The target is a pyridoxamine 5'-phosphate oxidase family protein from Methanosalsum natronophilum. Its site centres on a helix flanked by strands and loops, and the binder is an antibody Fv. Every structure and outcome described here comes from computation rather than experiment.

Target sequence: MKADLRYLFDTYSLAALATSDHDNRPYINLVTVAVTQDLKHILFSTNMFTQKYNNISNNPKVSLLLDSRKNSITDLYDAIAVTVIGTCTELGSDELPYFLEIYLNKNPELADFVHSKDNVLFKVEVEKYILVKNFKDVFELNMNVS

Starting binder: VH: EVQLQQSGPELVQPGASVKISCKTSGYTFTSKIIHWVKQSHGKSLEWIGGIYPSNGDTSYKQSFKDKATLTVDKSSSTAYMELNSLTSEDSAVYYCATSGKGYWGQGTLVTVSA VL: DILLTQSPAILSVSPGERVSFSCRASQSVYEILHWFQQRINGSPRLLIEYADKLQSGIPSRFSGSGSGTDFTLTINSVESEDIADYYCQQGLQFPLTFGSGTKLEIK

Computed backbone of the complex, before any changes:
Amino acid sequence: MKADLRYLFDTYSLAALATSDHDNRPYINLVTVAVTQDLKHILFSTNMFTQKYNNISNNPKVSLLLDSRKNSITDLYDAIAVTVIGTCTELGSDELPYFLEIYLNKNPELADFVHSKDNVLFKVEVEKYILVKNFKDVFELNMNVS
Amino acid sequence: EVQLQQSGPELVQPGASVKISCKTSGYTFTSKIIHWVKQSHGKSLEWIGGIYPSNGDTSYKQSFKDKATLTVDKSSSTAYMELNSLTSEDSAVYYCATSGKGYWGQGTLVTVSA
Amino acid sequence: DILLTQSPAILSVSPGERVSFSCRASQSVYEILHWFQQRINGSPRLLIEYADKLQSGIPSRFSGSGSGTDFTLTINSVESEDIADYYCQQGLQFPLTFGSGTKLEIK
């Protein structure tokens, strides 16, 4: 299971982020992600004047979906996907150099974006990964985040 | 309320080692990096290093790489810094800090005297 | 390592005066520069994050400005409780570095 997770996060950088607003309405959008080596945190950056930022500020519980889709007919059987369940927090300034290096090593083209004044880097403290492969095979990894 | 409580003052001889503790409370210990800072007499602040309790990852300023060792004990929510081979140049106040550097320990005075 | 140079070393002013503290970085830190206050026998206290973001509970007489390499902390009307040492710190990369500090004295 961990090998498949590393494959996904090493190969792909776009994930669907699910947040909810104050009326519990789901909101889904794309974010560019990086994962820590220990799989305990997922990082993404966003502008603070967006719906996702407002949603996270009100309810930090989030989900992420990352998959290996190639937009081909074989995706139904060959694609693997992971759902991430976690709690999102804005990074403190004292931990920024540690996580920023991880994020930019994966996504070096985003340096100007993450350093923009109105943009923030979030960390998702991962509670669980749910991996689906071979169409219907489901595996779970609990990160025991307490 | 977030608190960082450091161990008390140390008076030690040159060549000895000292281990300073930083007991934390009021937040999830593994969620934040613990930084250590040296303040020499005359008010200079110098970052020694940091440790991420979640996985034990450390980063050190190069000048402290052979001087300081950072560890954590998750079960007691306590961070430690060990200083080895002490000289008079190591006499200072040492702080632990976390959570955007808005939460600092009270400081631990280390005096190295011949 | 990113060197932070603070000037002057000492500021001596009367209550109610406006004061400014200077911090210069040896290379761009974008806006990732933070200001701390340390009163005598106290631990450092975060005043301003990211050059100009005033922290909760800090009086509005404090403000920060700058980007890149040149940064300023300002107290618009100094009060006696502001007697302290003031440090800038860059948070862009490890090793984290601090300026040498500026001592504020009240006449």

Numbering is sequential along each chain, and binder residues are labelled heavy or light. The target helix begins with polar S93 and acidic D94 and E95, then turns hydrophobic from L96 to F99. Target D38, K40, H41 and K123 lie near the heavy chain, and target H115 and K117 near the light chain. Each variant is made from the best design so far, called the parent sequence.

## Variant 1: heavy 52 and light 53

Replacing Y with W at heavy position 52 and K with R at light position 53 is predicted to diminish binding. Heavy Y52 hydrogen-bonds to target H41 and rests against target Y98 and F99, whereas light K53 has no consistent contact. The variant cannot be placed reliably, so its contacts are unknown. Tryptophan is larger and lacks the hydroxyl, and may fit poorly, but the two replacements are not separated. The parent sequence stands.

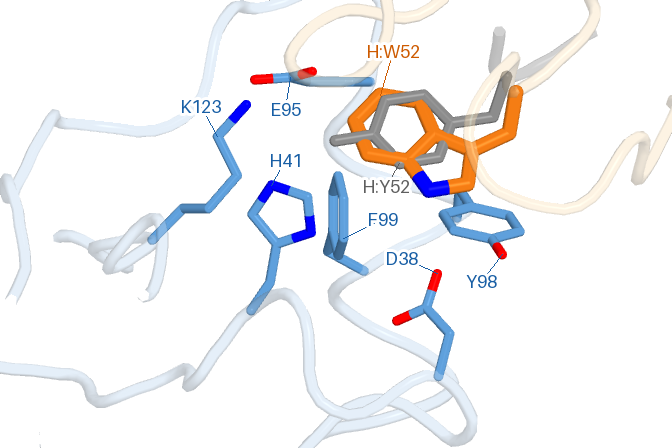
Y to W at heavy position 52, with the old side chain gray, the new one orange, and target residues including H41, Y98 and F99 blue. Here and below, any dashes link polar atoms that lie close in one sampled model; the description keeps to bonds found in a majority of the models.

## Variant 2: heavy 52 and 54

Y to L at heavy position 52, with S to G at heavy position 54, scores far below the parent sequence and is dropped. No dependable model of the complex emerges. Heavy S54 only grazes target D38 and K40, so losing the ring and hydroxyl of heavy Y52 is the likelier cause, although glycine could also loosen the loop.

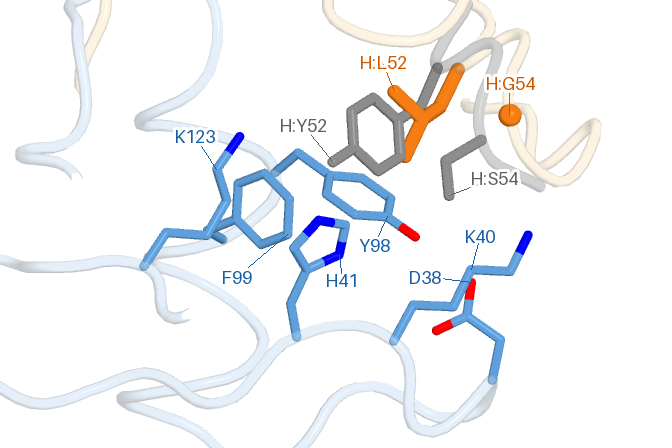
Y to L at heavy position 52 and S to G at heavy position 54, beside target D38, K40, H41, Y98 and F99.

## Variant 3: light 93

Q to K at light position 93 is predicted to be tolerated, with no clear gain. Both side chains merely brush target P97, which suggests that the added charge finds no partner. Elsewhere, heavy H35 and light H34 lose packing against target D94 and S93 respectively, while heavy K32 no longer lies close to the like-charged target K123. These shifts may offset one another. The parent sequence keeps glutamine.

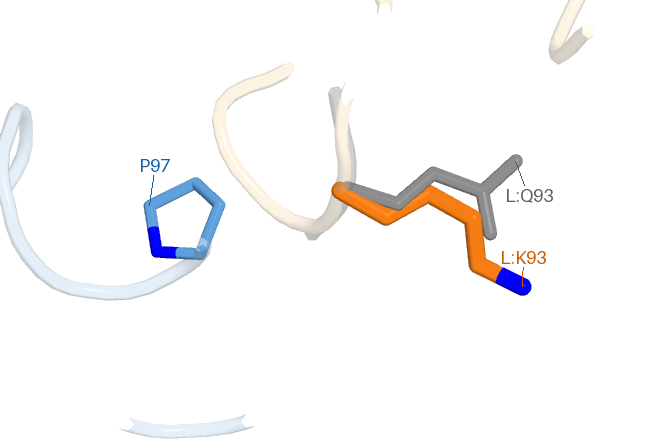
Q to K at light position 93, beside target P97.

## Variant 4: heavy 98 and light 49

The pairing of T to N at heavy position 98 and E to S at light position 49 is strongly disfavored by the calculation. Heavy T98 has only marginal contact with target D94, but light E49, a framework residue, sits against target S93 and hydrogen-bonds to it. Serine may be too short to reach, though the variant's placement is too uncertain to show this. Neither replacement is kept.

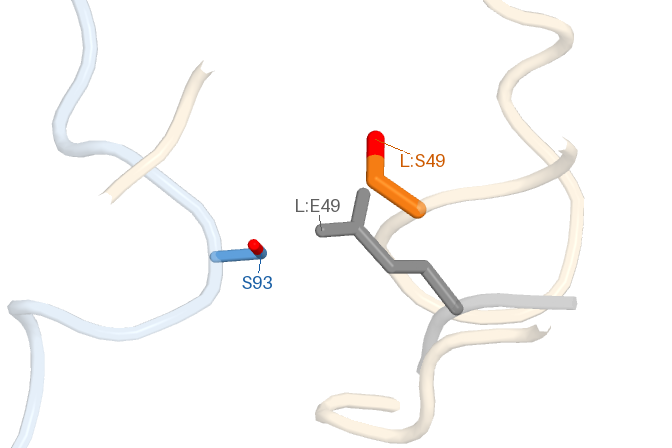
E to S at light position 49, beside target S93.

## Variant 5: heavy 52 and light 31

With Y to W at heavy position 52 and E to N at light position 31, the modelled interaction gets much weaker, and the pair is discarded. Light E31 lies against target K117 in the parent sequence, and the variant yields no trustworthy geometry. A second loss with tryptophan adds to the suspicion that it fits poorly beside target H41, Y98 and F99. The steeper fall presumably reflects the different light-chain replacement.

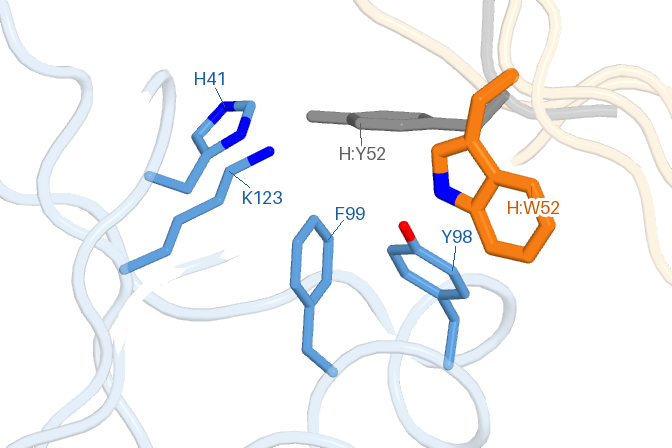
Y to W at heavy position 52, among target H41, Y98, F99 and K123.

## Variant 6: light 31

E to Q at light position 31 scores about level with the parent sequence, which is retained. Glutamine lies against target K117 just as glutamate does. Because it preserves length while removing charge, this contact appears to need no negative charge.

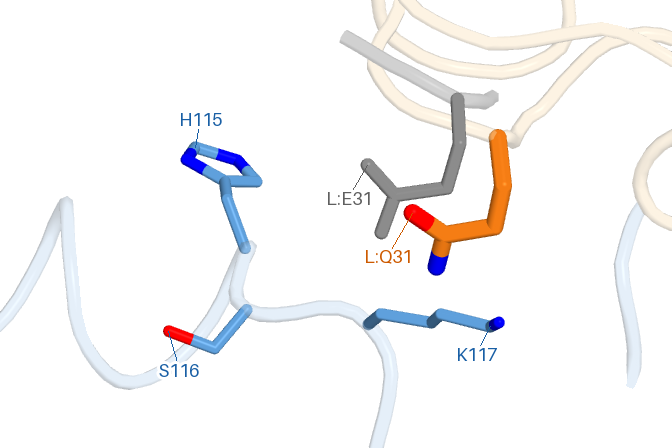
E to Q at light position 31, near target H115, S116 and K117.

## Variant 7: light 30 and 91

Y to F at light position 30, together with G to P at light position 91, is predicted to be very damaging and is not adopted. Light Y30 leans on target H115, and light G91 skims target S93, L96 and P97. The new contacts cannot be assigned with confidence. Phenylalanine preserves the ring, so a plausible cause is that proline distorts a loop close to the target helix.

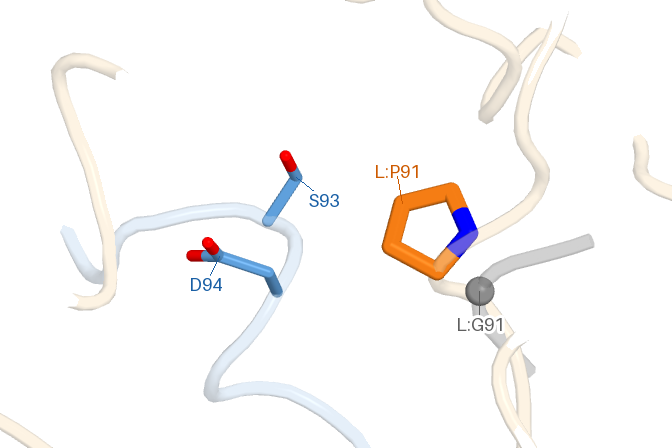
G to P at light position 91, near target S93 and D94.

## Variant 8: heavy 33 and light 91

Combining I to F at heavy position 33 with G to S at light position 91 is predicted to boost binding. Heavy F33 keeps the packing that isoleucine makes against target E95 and Y98, and adds a backbone hydrogen bond to target E95. Light S91 hydrogen-bonds to the backbone of target S93, where glycine hardly makes contact. Target E95 also gains a hydrogen bond and packing from heavy S99, while losing its salt bridge to heavy K32.

A broader ring and a small hydroxyl may together fit the helix more closely, though neither can be credited alone. Both enter the parent sequence.

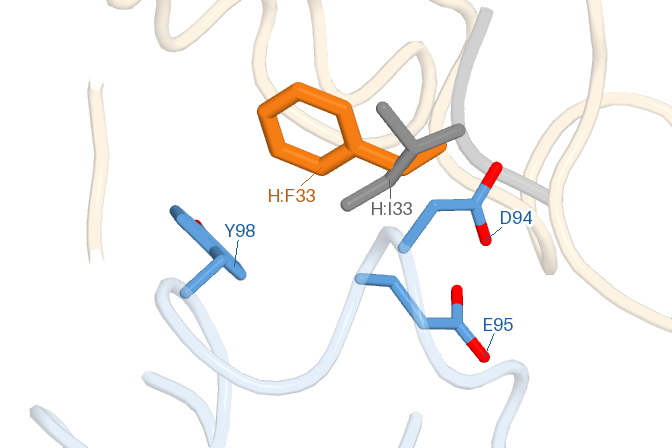
I to F at heavy position 33, beside target D94, E95 and Y98.

## Variant 9: heavy 52 and light 30

A variant carrying Y to R at heavy position 52 and Y to E at light position 30 scores far below the new parent sequence. Heavy Y52 covers target H41, Y98 and F99, and light Y30 meets target H115. Flexible, charged side chains are probably poor substitutes for these rings, although no reliable complex is available to inspect. Both tyrosines stay.

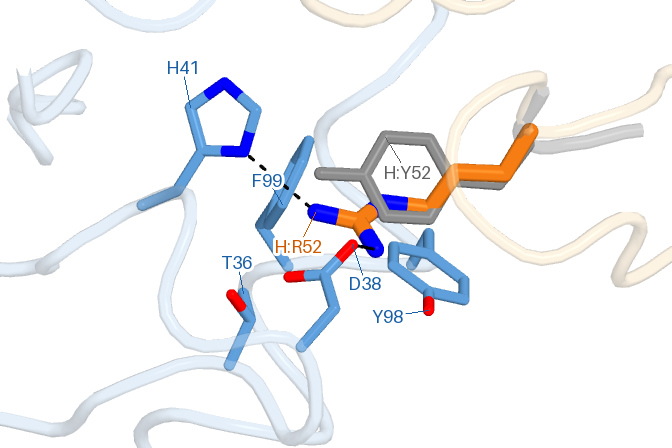
Y to R at heavy position 52, near target D38, H41, Y98 and F99.

## Variant 10: heavy 54 and 98

S to R at heavy position 54, with T to R at heavy position 98, leaves predicted binding about the same. Heavy R54 gives up serine's hydrogen bond to target D38 for a salt bridge to target E125 and packing against target K40 and H41. It also puts positive charge near target K40, which may cancel the benefit, even though heavy K74 is no longer close to that lysine. Heavy R98, like threonine, scarcely reaches target D94. The parent sequence is unchanged.

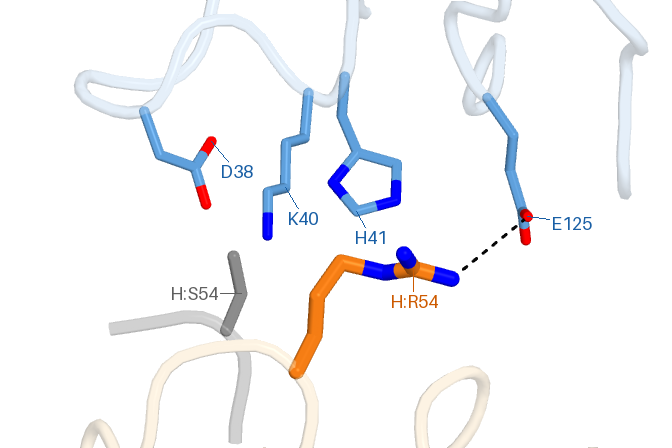
S to R at heavy position 54, among target D38, K40, H41 and E125.

## Variant 11: light 94

The modelled interaction gets weaker with F to H at light position 94. Phenylalanine spans target P97 and Y98, whereas histidine retains only the proline contact. This lone replacement suggests that the hydrophobic face of the helix prefers the larger, less polar ring, and light F94 remains.

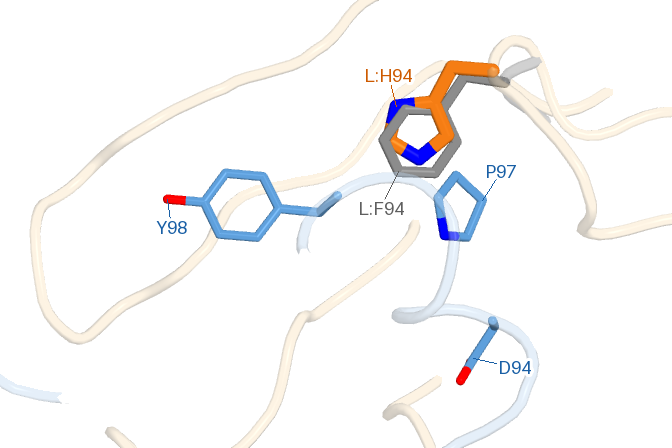
F to H at light position 94, beside target D94, P97 and Y98.

## Variant 12: heavy 54 and light 53

S to D at heavy position 54, paired with K to R at light position 53, is favored by the calculation. Heavy D54 trades the hydrogen bond to target D38 for a salt bridge to target K40, despite lying near the acidic target D38 and E125. Light R53 settles against target M48, which lysine only grazes, and forms a salt bridge with target E90. Heavy Y52 also gains a hydrogen bond to target K123.

The new charge pairs plausibly outweigh the repulsion, though their separate shares are unknown. Both replacements are carried forward. The presence of light R53 here also points to tryptophan as the liability in variant 1.

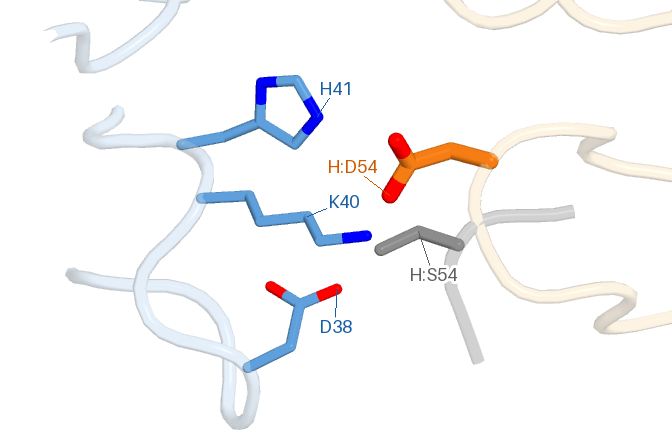
S to D at heavy position 54, beside target D38, K40 and H41.

## Variant 13: light 31 and 92

E to R at light position 31, with L to G at light position 92, is predicted to diminish binding. Light R31 keeps the packing against target K117 and adds a hydrogen bond to its backbone, but brings two positive charges together. Light G92 loses leucine's slight contact with target H115. Farther away, light R53 loses its packing with target M48, and heavy S99 exchanges a hydrogen bond to target E95 for a backbone one to target D94. Repulsion or a looser loop could explain the result, and the pair is set aside.

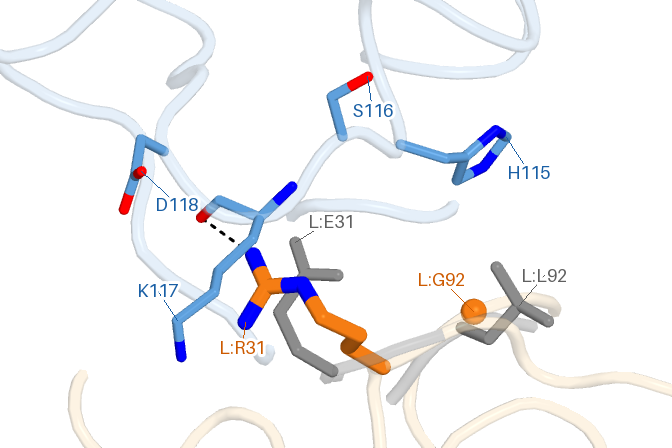
E to R at light position 31 and L to G at light position 92, near target H115, S116, K117 and D118.

## Variant 14: heavy 100

G to Q at heavy position 100 is predicted to be advantageous. Its own contacts do not explain why: glycine makes a backbone hydrogen bond to target D94, and glutamine has no lasting contact. The gains appear elsewhere. Heavy K32 recovers its salt bridge with target E95 and hydrogen-bonds to the backbone of target E90, while heavy S99 hydrogen-bonds to target D94. Replacing flexible glycine may favor a loop shape that positions these residues better. Glutamine joins the parent sequence.

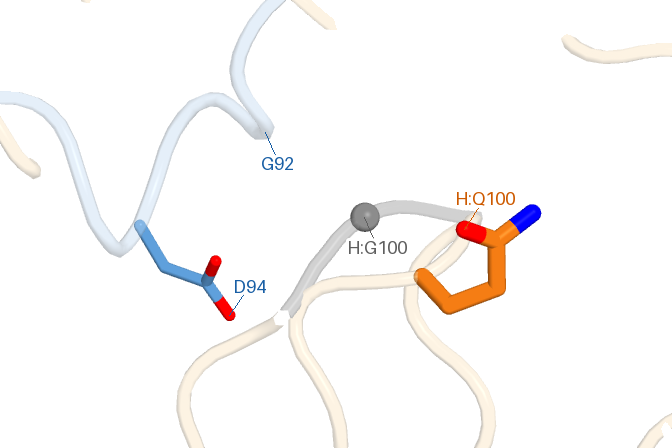
G to Q at heavy position 100, near target G92 and D94.

## Variant 15: heavy 31 and light 30

S to Y at heavy position 31, with Y to R at light position 30, scores below the parent sequence and is not kept. Heavy Y31 preserves the backbone hydrogen bond to target K123 and adds packing against target T89 and E125. Light R30 still meets target H115 and adds a salt bridge to target D112. These contacts do not account for the decline, although burying polar groups or losing the light-chain ring may carry a cost.

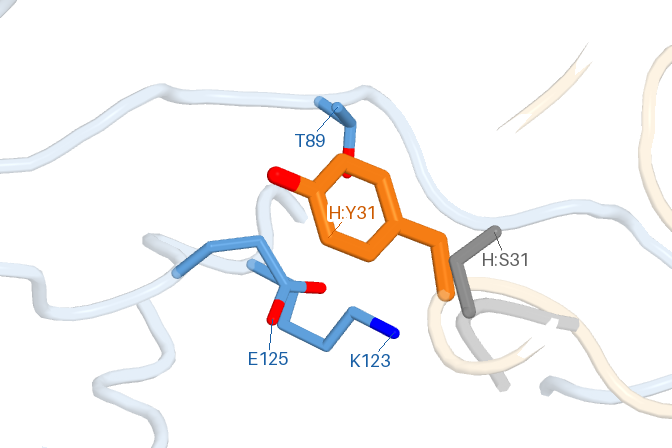
S to Y at heavy position 31, beside target T89, K123 and E125.

## The resulting design

The best design is variant 14, which scores far above the starting binder and has a confidently predicted interface. Its heavy chain carries I to F at position 33, S to D at position 54 and G to Q at position 100. Its light chain carries K to R at position 53 and G to S at position 91.

Final binder: VH: EVQLQQSGPELVQPGASVKISCKTSGYTFTSKFIHWVKQSHGKSLEWIGGIYPDNGDTSYKQSFKDKATLTVDKSSSTAYMELNSLTSEDSAVYYCATSQKGYWGQGTLVTVSA VL: DILLTQSPAILSVSPGERVSFSCRASQSVYEILHWFQQRINGSPRLLIEYADRLQSGIPSRFSGSGSGTDFTLTINSVESEDIADYYCQQSLQFPLTFGSGTKLEIK

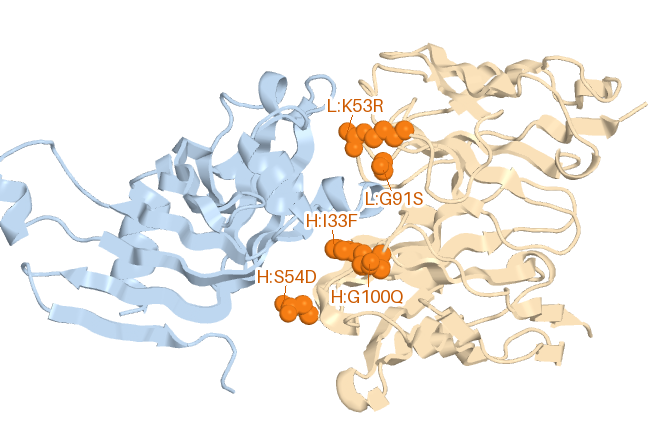
The whole final complex, with the target pale blue, the binder pale orange, and side chains that differ from the start as orange spheres.

The predictions favor aromatic side chains over target P97, Y98 and F99, supplied by heavy F33, heavy Y52 and light F94, with heavy N55 and D57 hydrogen-bonding to target Y98. At the start of the helix they favor polar partners: light E49 and S91 for target S93, heavy H35 and S99 for target D94, and heavy K32 for target E95, apparently helped by heavy Q100. At the edges, acidic heavy D54 beside target K40 and the long light R53 against target M48 are favored as a pair.

The calculations argue directly against histidine at light position 94. Less certainly, because the evidence comes from paired replacements, they discourage replacing heavy Y52 or light Y30, shortening light E49, placing proline at light position 91, and combining arginine at light position 31 with glycine at light position 92.